Target: Nuclear transport factor 2 family protein, from Alphaproteobacteria

Target sequence: MQMSVEENKQVVRDYFSASAVGDLARLDQLIADDATRWMIPSTPFSGVANKAEMMAAFEAVSGASDEPFGNEVEHITAEDNRVSVTATSYLKLRSGKVYANQYHFLFFVENGKITSIKEYFDTAHFNEIFTPEEMAKLG

Starting binder, the first template: MIRFSEVSKEEVLEVAEAGKGSEQMIYIFMMIQGIERILSNKDFDPDSPLGKRLEEALERYIDRLEEMLEAYRNQ

Predicted structure:
């Protein structure tokens, strides 16, 4: 089934809305079972994760805060099955530290489901906040 | 039947501070915690395809963590 550019953008908007409230069931529906997520090198999370691994990592990081995890989406641009997003991500950790990063996401969408995500962000800031000590306190 | 880890945060931190595979052990522990939070969510179906894959990943991560802790305890 061919999806329009606007439909692909909406899948991605729904992904960010579901992540903002931790809606696991909705994320499971939006992400293809064989999806992969790639993160830019030089963090403990870097490289390619399968769907289960990306969901687990998301949940672990979200568990580090009593406040909503938020992506402030800035721009969404799409062509064919690709959706490109610029956003600021924010998480206040229970320790009091603040993770506030700037991301570029490239989503691939097929048949109303995300099949691939590439994430680019400031790895120096990531590693400054998510030290081994902070990671052990997640959840 | 879902197998949950019995390892405490305090034990993992103690071993990591001793310098025994610290980054990988911490990452594995974090992934265990994330998976267990999903599988313990009352609104999540553990028998779904995703649930089955999470259980498989959890088993593997717990086994690896226990192997790393056993190596530490036998030094």
């Amino acid at each position: 089934m061919q999806m329009s550019v606007e439909e692909n953008k909406q899948v991605v908007r729904d992904y960010f809305s579901a992540s903002a409230v931790g809606d696991l069931a909705r994320l499971d529906q939006l992400i293809a079972d064989d999806a992969t997520r790639w993160m830019i090198p030089s963090t403990p999370f870097s490289g390619v994760a399968n769907k289960a691994e990306m969901m687990a990592a998301f949940e672990a990081v979200s568990g580090a805060s009593d406040e909503p995890f938020g992506n402030e989406v800035e721009h969404i641009t799409a062509e064919d099955n690709r959706v490109s997003v610029t956003a600021t991500s924010y998480l206040k950790l229970r320790s009091g530290k603040v993770y506030a990063n700037q991301y570029h996401f490239l989503f691939f969408v097929e048949n109303g489901k995300i099949t691939s995500i590439k994430e680019y962000f400031d790895t120096a800031h990531f590693n400054e906040i998510f030290t081994p000590e902070e990671m052990a306190k997640l959840g | 039947m879902i197998r949950f880890s019995e390892v405490s945060k305090e034990e993992v931190l103690e071993v990591a501070e001793a310098g025994k595979g610290s980054e990988q052990m911490i990452y594995i522990f974090m992934m265990i915690q994330g998976i267990e939070r999903i599988l313990s969510n009352k609104d999540f179906d553990p028998d779904s395809p995703l649930g089955k894959r999470l259980e498989e990943a959890l088993e593997r991560y717990i086994d690896r963590l226990e192997e790393m802790l056993e190596a530490y305890r036998n030094q």

Every structure and every effect described here is computed by a model; nobody has yet tested any of it at the bench.

## Candidate 1: F29Y, G34A, P49K

Is the template a worse binder after F29Y and G34A in helix 2 and P49K in helix 3? No, it is predicted to bind better, and all three swaps carry forward into the template.

The binder's G34 only brushes the target's A56, E59 and A60, whereas A34 rests firmly against all three. P49 has no steady partner, but K49 lies against the target's D33 and forms a salt bridge with it. F29 grazes A136, and Y29 makes no steady contact. The likely gain is from opposite charges meeting at D33 and a small methyl group filling space at position 34, though the three swaps are not separated.

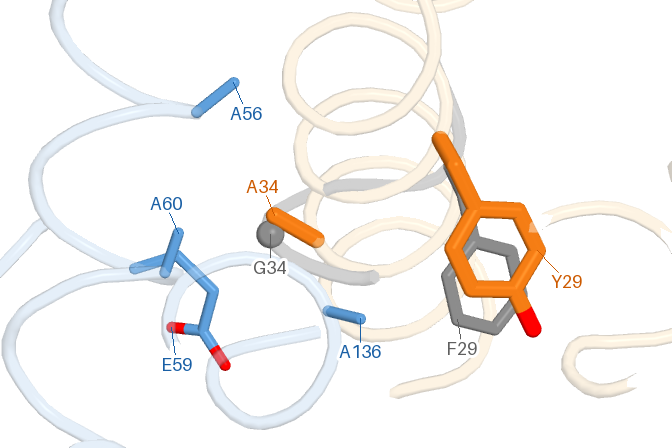
Close-up of G34A and F29Y near the target's A56, E59, A60 and A136, with the old side chains in gray, the new ones in orange and the target's residues in blue. Each close-up shows one of several predicted models, with close polar atoms joined by dashes; some don't hold up in repeat predictions, and the text doesn't count them.

## Candidate 2: E23L, L50F, R53K, Y61F

Can you tell me whether E23L in helix 2, together with L50F, R53K and Y61F in helix 3, improves or worsens binding to the target? It worsens it by a large margin, according to the prediction, so the template stays as it was.

The contacts do not explain so large a drop. L23 settles against the target's P44 and P132, which E23 only grazes. F50 keeps L50's neighbors, D28 and M55. K53 touches A52 as lightly as R53 does, and F61 still lies against E53, as Y61 does. With four swaps made together, none can be singled out.

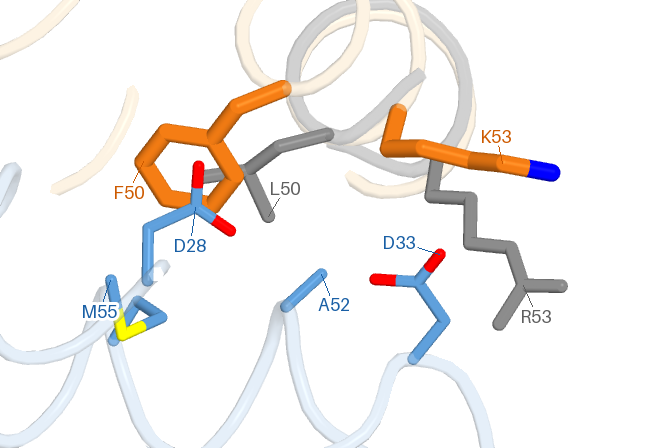
Close-up of L50F and R53K near the target's D28, D33, A52 and M55.

## Candidate 3: E23Q, I26L, A34E, I38F

I would be grateful to learn whether a candidate with E23Q, I26L, A34E and I38F, all in helix 2, is expected to keep, gain or lose binding. It is likely to lose much of it, and the template is unchanged.

The model cannot place this candidate with confidence, so its new contacts are unreadable. In the template, I26 lies against the target's P132, M135 and A136, A34 against A56, E59 and A60, and I38 against L24 and E59, while E23 is only a light neighbor of P44, P132 and M135. One plausible problem is A34E, which puts a longer, charged side chain where a very small one fits.

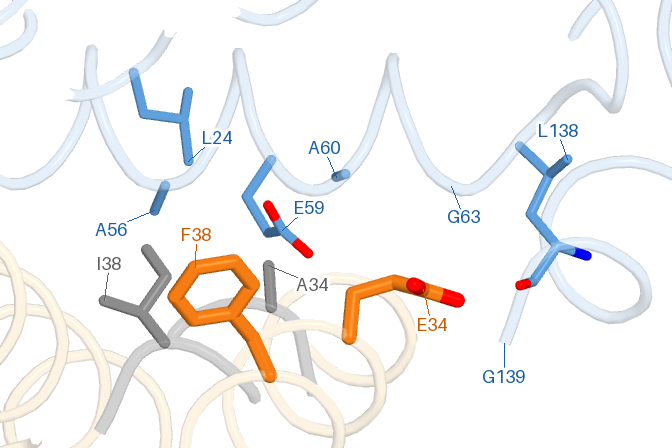
Close-up of A34E and I38F near the target's L24, A56, E59, A60, G63, L138 and G139.

## Candidate 4: I26T, M31E, L50K, R60K

Does the template become a worse binder after I26T and M31E in helix 2 and L50K and R60K in helix 3? Yes, it is predicted to be far worse, and none of the swaps is kept.

Again there is no trustworthy placement to read. What is at stake is clear from the template: I26 covers P132, M135 and A136, M31 covers E53, A56 and A57, L50 covers D28 and M55, and R60 forms a salt bridge with the target's E53. M31E probably hurts, since it brings a negative charge towards the negative E53, but its share of the loss is unknown.

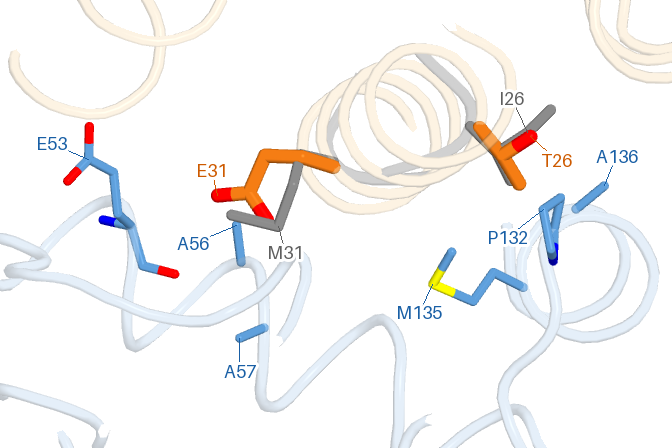
Close-up of M31E and I26T, with the variant laid onto the earlier design's pose, near the target's E53, A56, A57, P132, M135 and A136.

## Candidate 5: M30F, R60K, Y61W

Do M30F in helix 2 and R60K and Y61W in helix 3 improve or worsen binding? The prediction is that they worsen it, and the template stands.

F30 touches the same target residues as M30: F45, A60 and L138. W61 lies against E53 just as Y61 does. The visible change is at position 60, where R60's salt bridge with E53 disappears and K60 finds no steady partner. Losing that charge pair may contribute to the decline, though M30F and Y61W cannot be cleared.

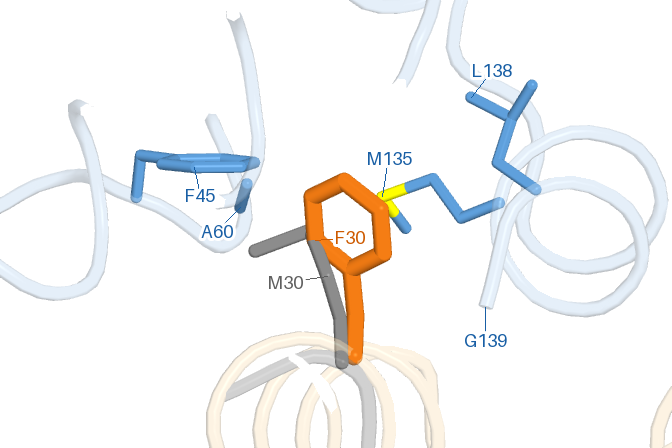
Close-up of M30F near the target's F45, A60, M135, L138 and G139.

## Candidate 6: M30L, A34F, Y61F

Is a candidate with M30L and A34F in helix 2 and Y61F in helix 3 expected to keep, gain or lose binding? It is likely to lose a great deal, and the template does not change.

F34 reaches more of the target than A34, adding L138 and G139 to A56, E59 and A60. Yet its neighbors shift. L30 gives up F45 and A60 for M135, I26 loses A136, and I35 loses A56. Y27 leaves P44 but gains a hydrogen bond with E53, and R53 picks up D33. F61 keeps Y61's contact with E53. The bulk of F34 probably disturbs the close fit around it.

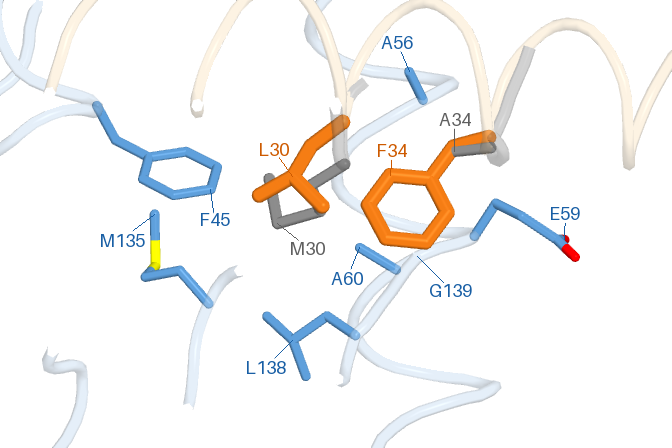
Close-up of A34F and M30L near the target's F45, A56, E59, A60, M135, L138 and G139.

## Candidate 7: Q33N, L50F, R53F, R60Y

Is the binder worse than the template after Q33N in helix 2 and L50F, R53F and R60Y in helix 3? Yes, far worse by prediction, so the template is retained.

This candidate gains contact in places. F50 adds K51 and A52 to L50's D28 and M55, and F53 lies against K51 and A52, where R53 only grazes A52. N33 stays beside G139, as Q33 does. But Y60 has no steady partner, and R60's salt bridge with E53 is gone. An uncharged tyrosine cannot replace that charge pair, which may be part of the cost.

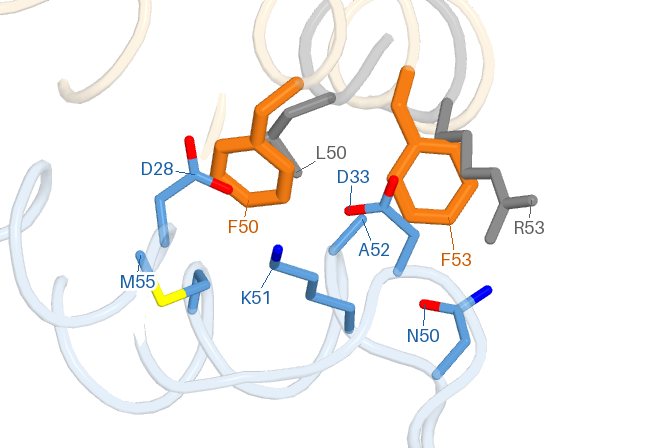
Close-up of L50F and R53F near the target's D28, D33, N50, K51, A52 and M55.

## Candidate 8: K9R, E23K

Can you say whether K9R in helix 1 and E23K in helix 2 help or harm binding? Neither; the pair looks neutral in the prediction, and the template is left alone.

R9 rests on the target's A136, which K9 only brushes. K23 lies against P44 and P132, where E23 is a lighter neighbor. Elsewhere, Y27 gains M135 and R53 gains D33. These additions bring no predicted benefit. The prolines carry no charge, which may be why reversing the charge at position 23 matters little here.

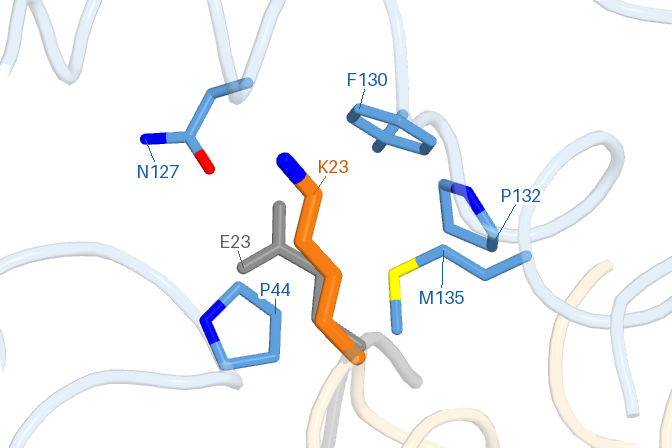
Close-up of E23K near the target's P44, N127, F130, P132 and M135.

## Candidate 9: Q24I, A34K, R37I

Would a candidate with Q24I, A34K and R37I, all in helix 2, be expected to keep, gain or lose binding? It is likely to lose it heavily, and the template remains in place.

No reliable pose supports a reading of the new side chains. In the template, R37 lies along the target's E59, forms a salt bridge with it, and also hydrogen-bonds to its backbone through the side chain. A34 fits against A56, E59 and A60, and Q24 merely grazes P44. Isoleucine has no charge to offer E59, so R37I is a plausible contributor, alongside the larger side chain at position 34.

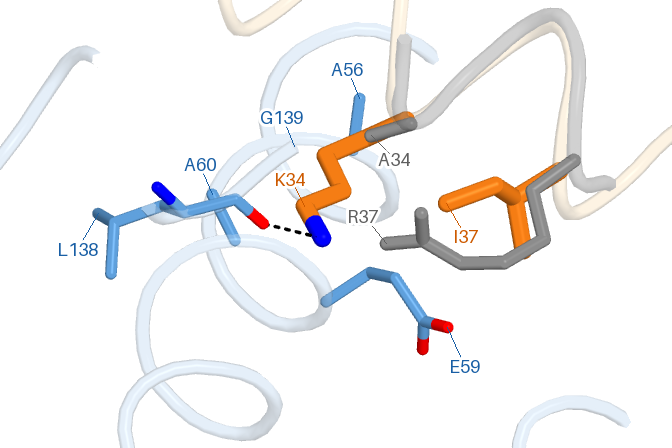
Close-up of A34K and R37I near the target's A56, E59, A60, L138 and G139.

## Candidate 10: Y27F, M30F, M31N, Q33S

Is the template a poorer binder after Y27F, M30F, M31N and Q33S, all in helix 2? Yes, the prediction is far worse, and all four swaps are set aside.

The modelled placement is too uncertain to show what replaces the old contacts. Those were Y27 against P44 and F45, M30 against F45, A60 and L138, M31 against E53, A56 and A57, and Q33 against G139. M31N may hurt by putting a shorter, polar side chain beside the apolar A56 and A57. The grouped swaps leave each one's effect open.

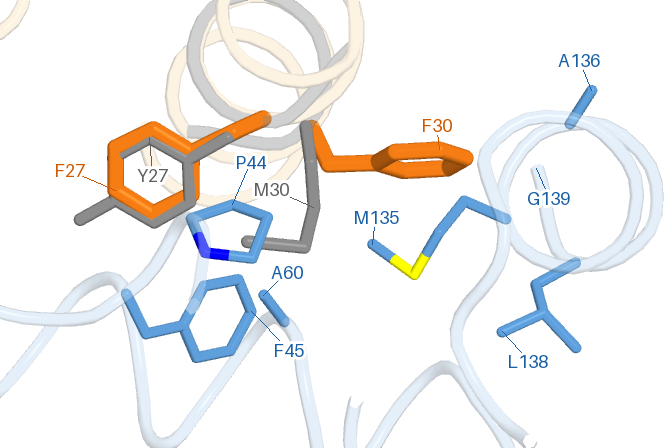
Close-up of M30F and Y27F near the target's P44, F45, A60, M135, A136, L138 and G139.

## Candidate 11: V15L, G21A, I26V, A71E

Do V15L in helix 1, G21A in the loop before helix 2, I26V in helix 2 and A71E in helix 3 improve or worsen binding? They improve it, by prediction, and this candidate becomes the new template.

The contacts offer little explanation. V26 keeps all of I26's partners, P132, M135 and A136, so the smaller apolar side chain still suits that patch. A21 now brushes P132, which G21 does not reach. Positions 15 and 71 have no steady target contact before or after, and L13 even loses A136. The benefit belongs to the group.

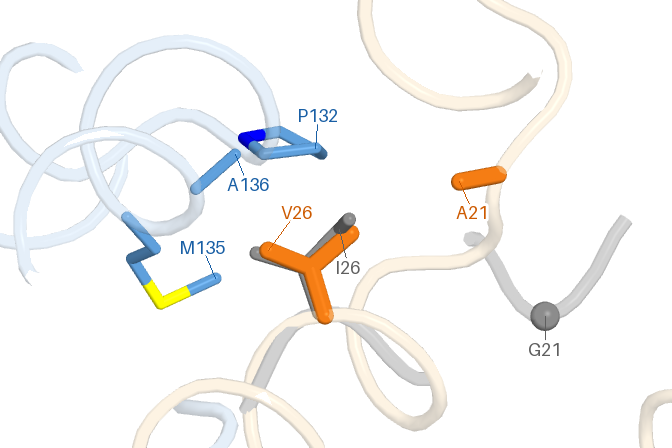
Close-up of I26V and G21A near the target's P132, M135 and A136.

## Candidate 12: A16I, M30F

Should we expect a candidate with A16I in helix 1 and M30F in helix 2 to keep, gain or lose binding? It is likely to lose some, and the template holds.

Both new side chains find contacts. I16 rests on A136, which A16 only grazes, and F30 adds M135 to M30's F45, A60 and L138. R37's side chain also gains a hydrogen bond to the backbone of E59. Meanwhile E23 loses P44, V26 loses A136, and A34 loses A56. The larger side chains may gain their own contacts at their neighbors' expense.

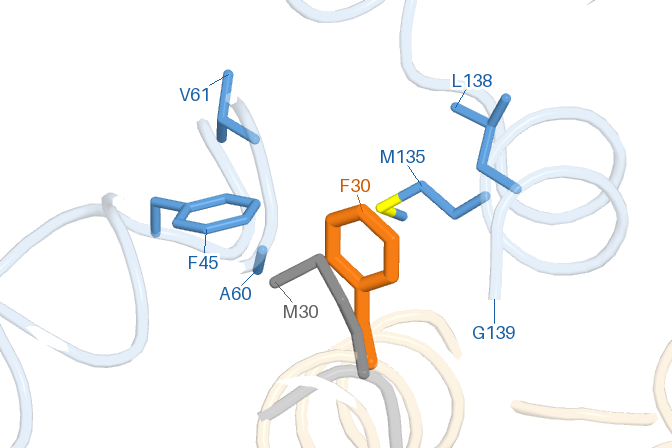
Close-up of M30F near the target's F45, A60, V61, M135, L138 and G139.

## Candidate 13: E23D, R53D, Y61W

Is the binder worse than the template after E23D in helix 2 and R53D and Y61W in helix 3? No, it is predicted to bind about the same, so the template is kept.

D23 only brushes P44, P132 and M135, whereas E23 lies against the two prolines; the shorter side chain probably reaches less well. D53 grazes A52 as R53 does, and W61 keeps Y61's place against E53. L50 gains A52, while K49 loses its salt bridge with D33. That loss brings no net penalty in this combination.

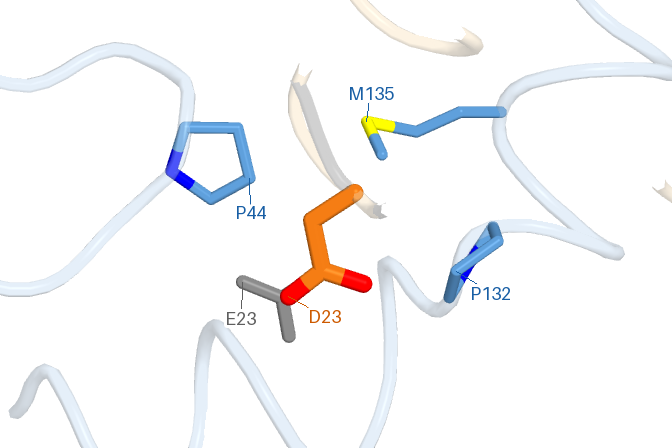
Close-up of E23D near the target's P44, P132 and M135.

## Candidate 14: F4L, Y27F

Can you tell me whether F4L in the loop before helix 1 and Y27F in helix 2 improve or worsen binding? The prediction says they improve it, and both enter the template.

F27 lies against the same target residues as Y27, P44 and F45. Position 4 has no steady contact with either side chain. Losing the tyrosine's polar hydroxyl may suit this apolar spot, but the unchanged contacts do not prove it, and F4L could also contribute.

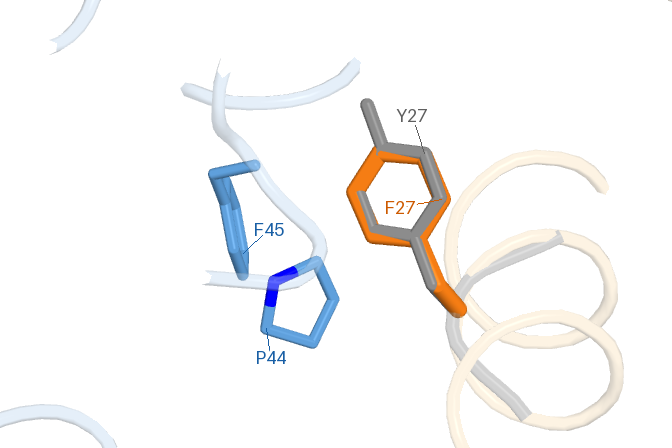
Close-up of Y27F near the target's P44 and F45.

## Candidate 15: F27L, Y61A

Is a candidate with F27L in helix 2 and Y61A in helix 3 likely to keep, gain or lose binding? It is likely to lose a large share, and the template stays.

L27 keeps F45 and gains M135 but lets go of P44. A61 is too short to hold Y61's contact with E53. Nearby, E23 loses P132, Y29 loses G139, and M30 loses M135. Leucine has no aromatic ring to set against P44 and F45, which may matter as much as the gap left at position 61.

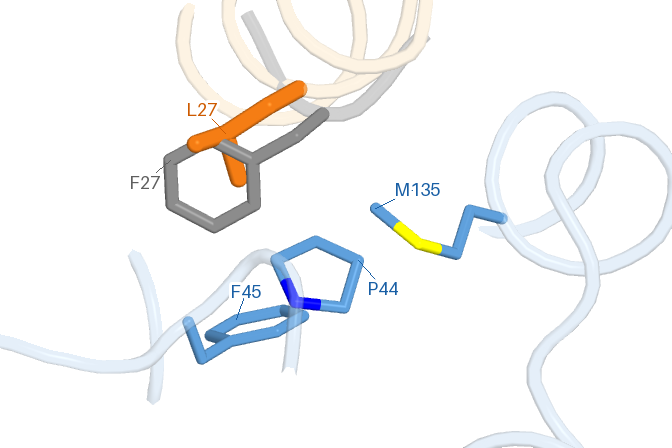
Close-up of F27L near the target's P44, F45 and M135.

## Candidate 16: A21R, E23K, Y61K

Does the template bind worse after A21R in the loop before helix 2, E23K in helix 2 and Y61K in helix 3? Yes, far worse by prediction, and no swap is carried forward.

R21 has no steady contact, while A21 at least brushes P132. K23 stays against P44 and P132, as E23 does. K61 remains beside E53 and forms a salt bridge with it, but R60 loses its own. The new charge pair thus seems to replace the old one rather than add to it. L13 gains A136, while Y29 loses both A136 and G139.

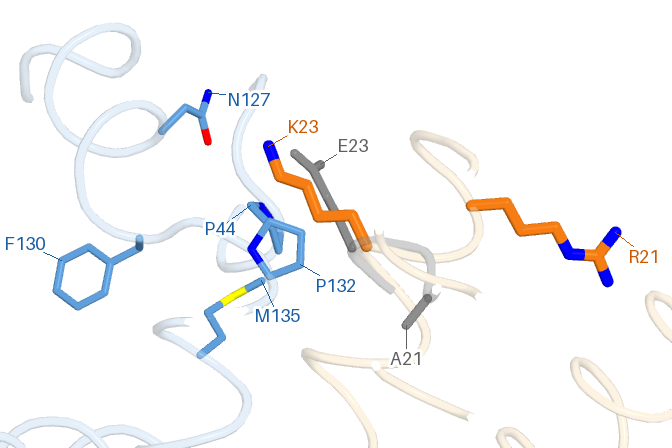
Close-up of E23K and A21R near the target's P44, N127, F130, P132 and M135.

## Candidate 17: A21E, F27W, A34I, A57H

Do A21E in the loop, F27W and A34I in helix 2, and A57H in helix 3 improve or worsen binding? They worsen it greatly, according to the prediction, and the template is unchanged.

The pose is too doubtful to show where the new side chains go. In the template, F27 lies against P44 and F45, and A34 against A56, E59 and A60; A21 and A57 only graze P132 and A52. Extra bulk at position 34 is a likely difficulty, and the larger ring at position 27 may be another.

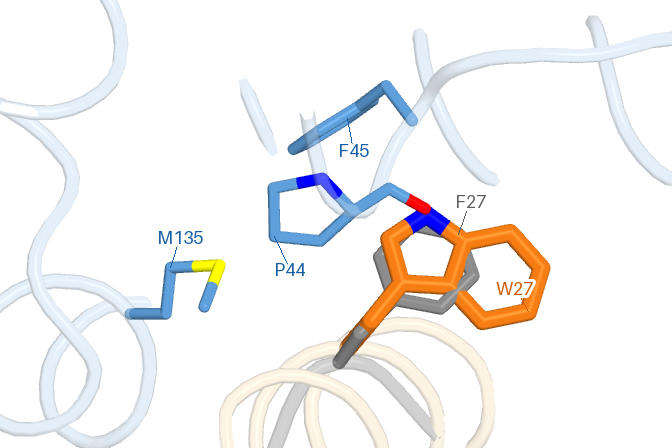
Close-up of F27W, with the variant laid onto the earlier design's pose, near the target's P44, F45 and M135.

## The best design

The best design is candidate 14, which combines the swaps from candidates 1, 11 and 14. It is predicted to bind far better than the starting binder, with a confidently modelled interface.

Final binder sequence: MIRLSEVSKEEVLELAEAGKASEQMVFIYMMIQAIERILSNKDFDPDSKLGKRLEEALERYIDRLEEMLEEYRNQ

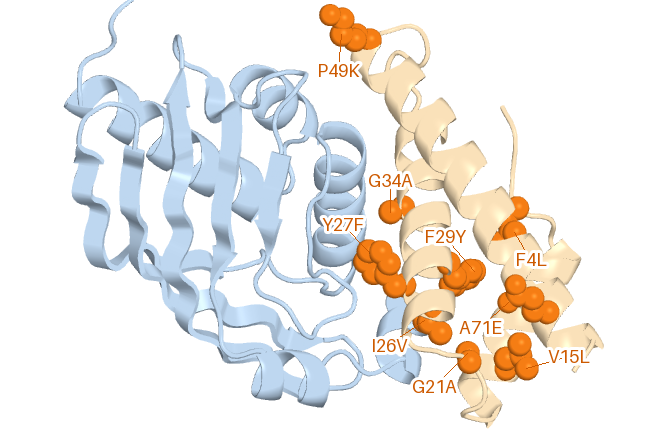
The whole final complex, with the target in pale blue, the binder in pale orange and the side chains that differ from the start shown as orange spheres.

## What this target wants from a binder

The predictions favor a helix 2 that presents a mostly apolar face. Position 26 suits a valine or isoleucine against P132, M135 and A136. Position 27 suits phenylalanine against P44 and F45. Methionine is the safest choice at 30 and 31: every candidate that changes either one falls, though always alongside other swaps. Position 34 calls for alanine. Glutamate, phenylalanine, lysine and isoleucine all appear there in candidates that drop sharply, which points to size more than charge.

Charge matters at the edges. R37 pairs with the target's E59 and R60 with E53, and candidates that replace either arginine do worse. K49 can pair with D33, but candidate 13 loses that bridge without a net penalty, so it looks helpful rather than essential.

In helix 3, leucine at 50 faces D28 and M55, and leucine at 54 faces A52. Phenylalanine and lysine at 50 appear only in candidates that fall far. Tyrosine at 61 covers E53; tryptophan may be tolerated there, while alanine and lysine accompany large losses. Position 23 is more forgiving, since lysine and aspartate each appear in a neutral candidate.

The predictions advise against bulk at 34, negative charge near E53 or E59, and trading an arginine's charge pair for extra contact elsewhere. More contact does not by itself mean better predicted binding. Because most swaps were tried in groups, these are leanings to test one at a time.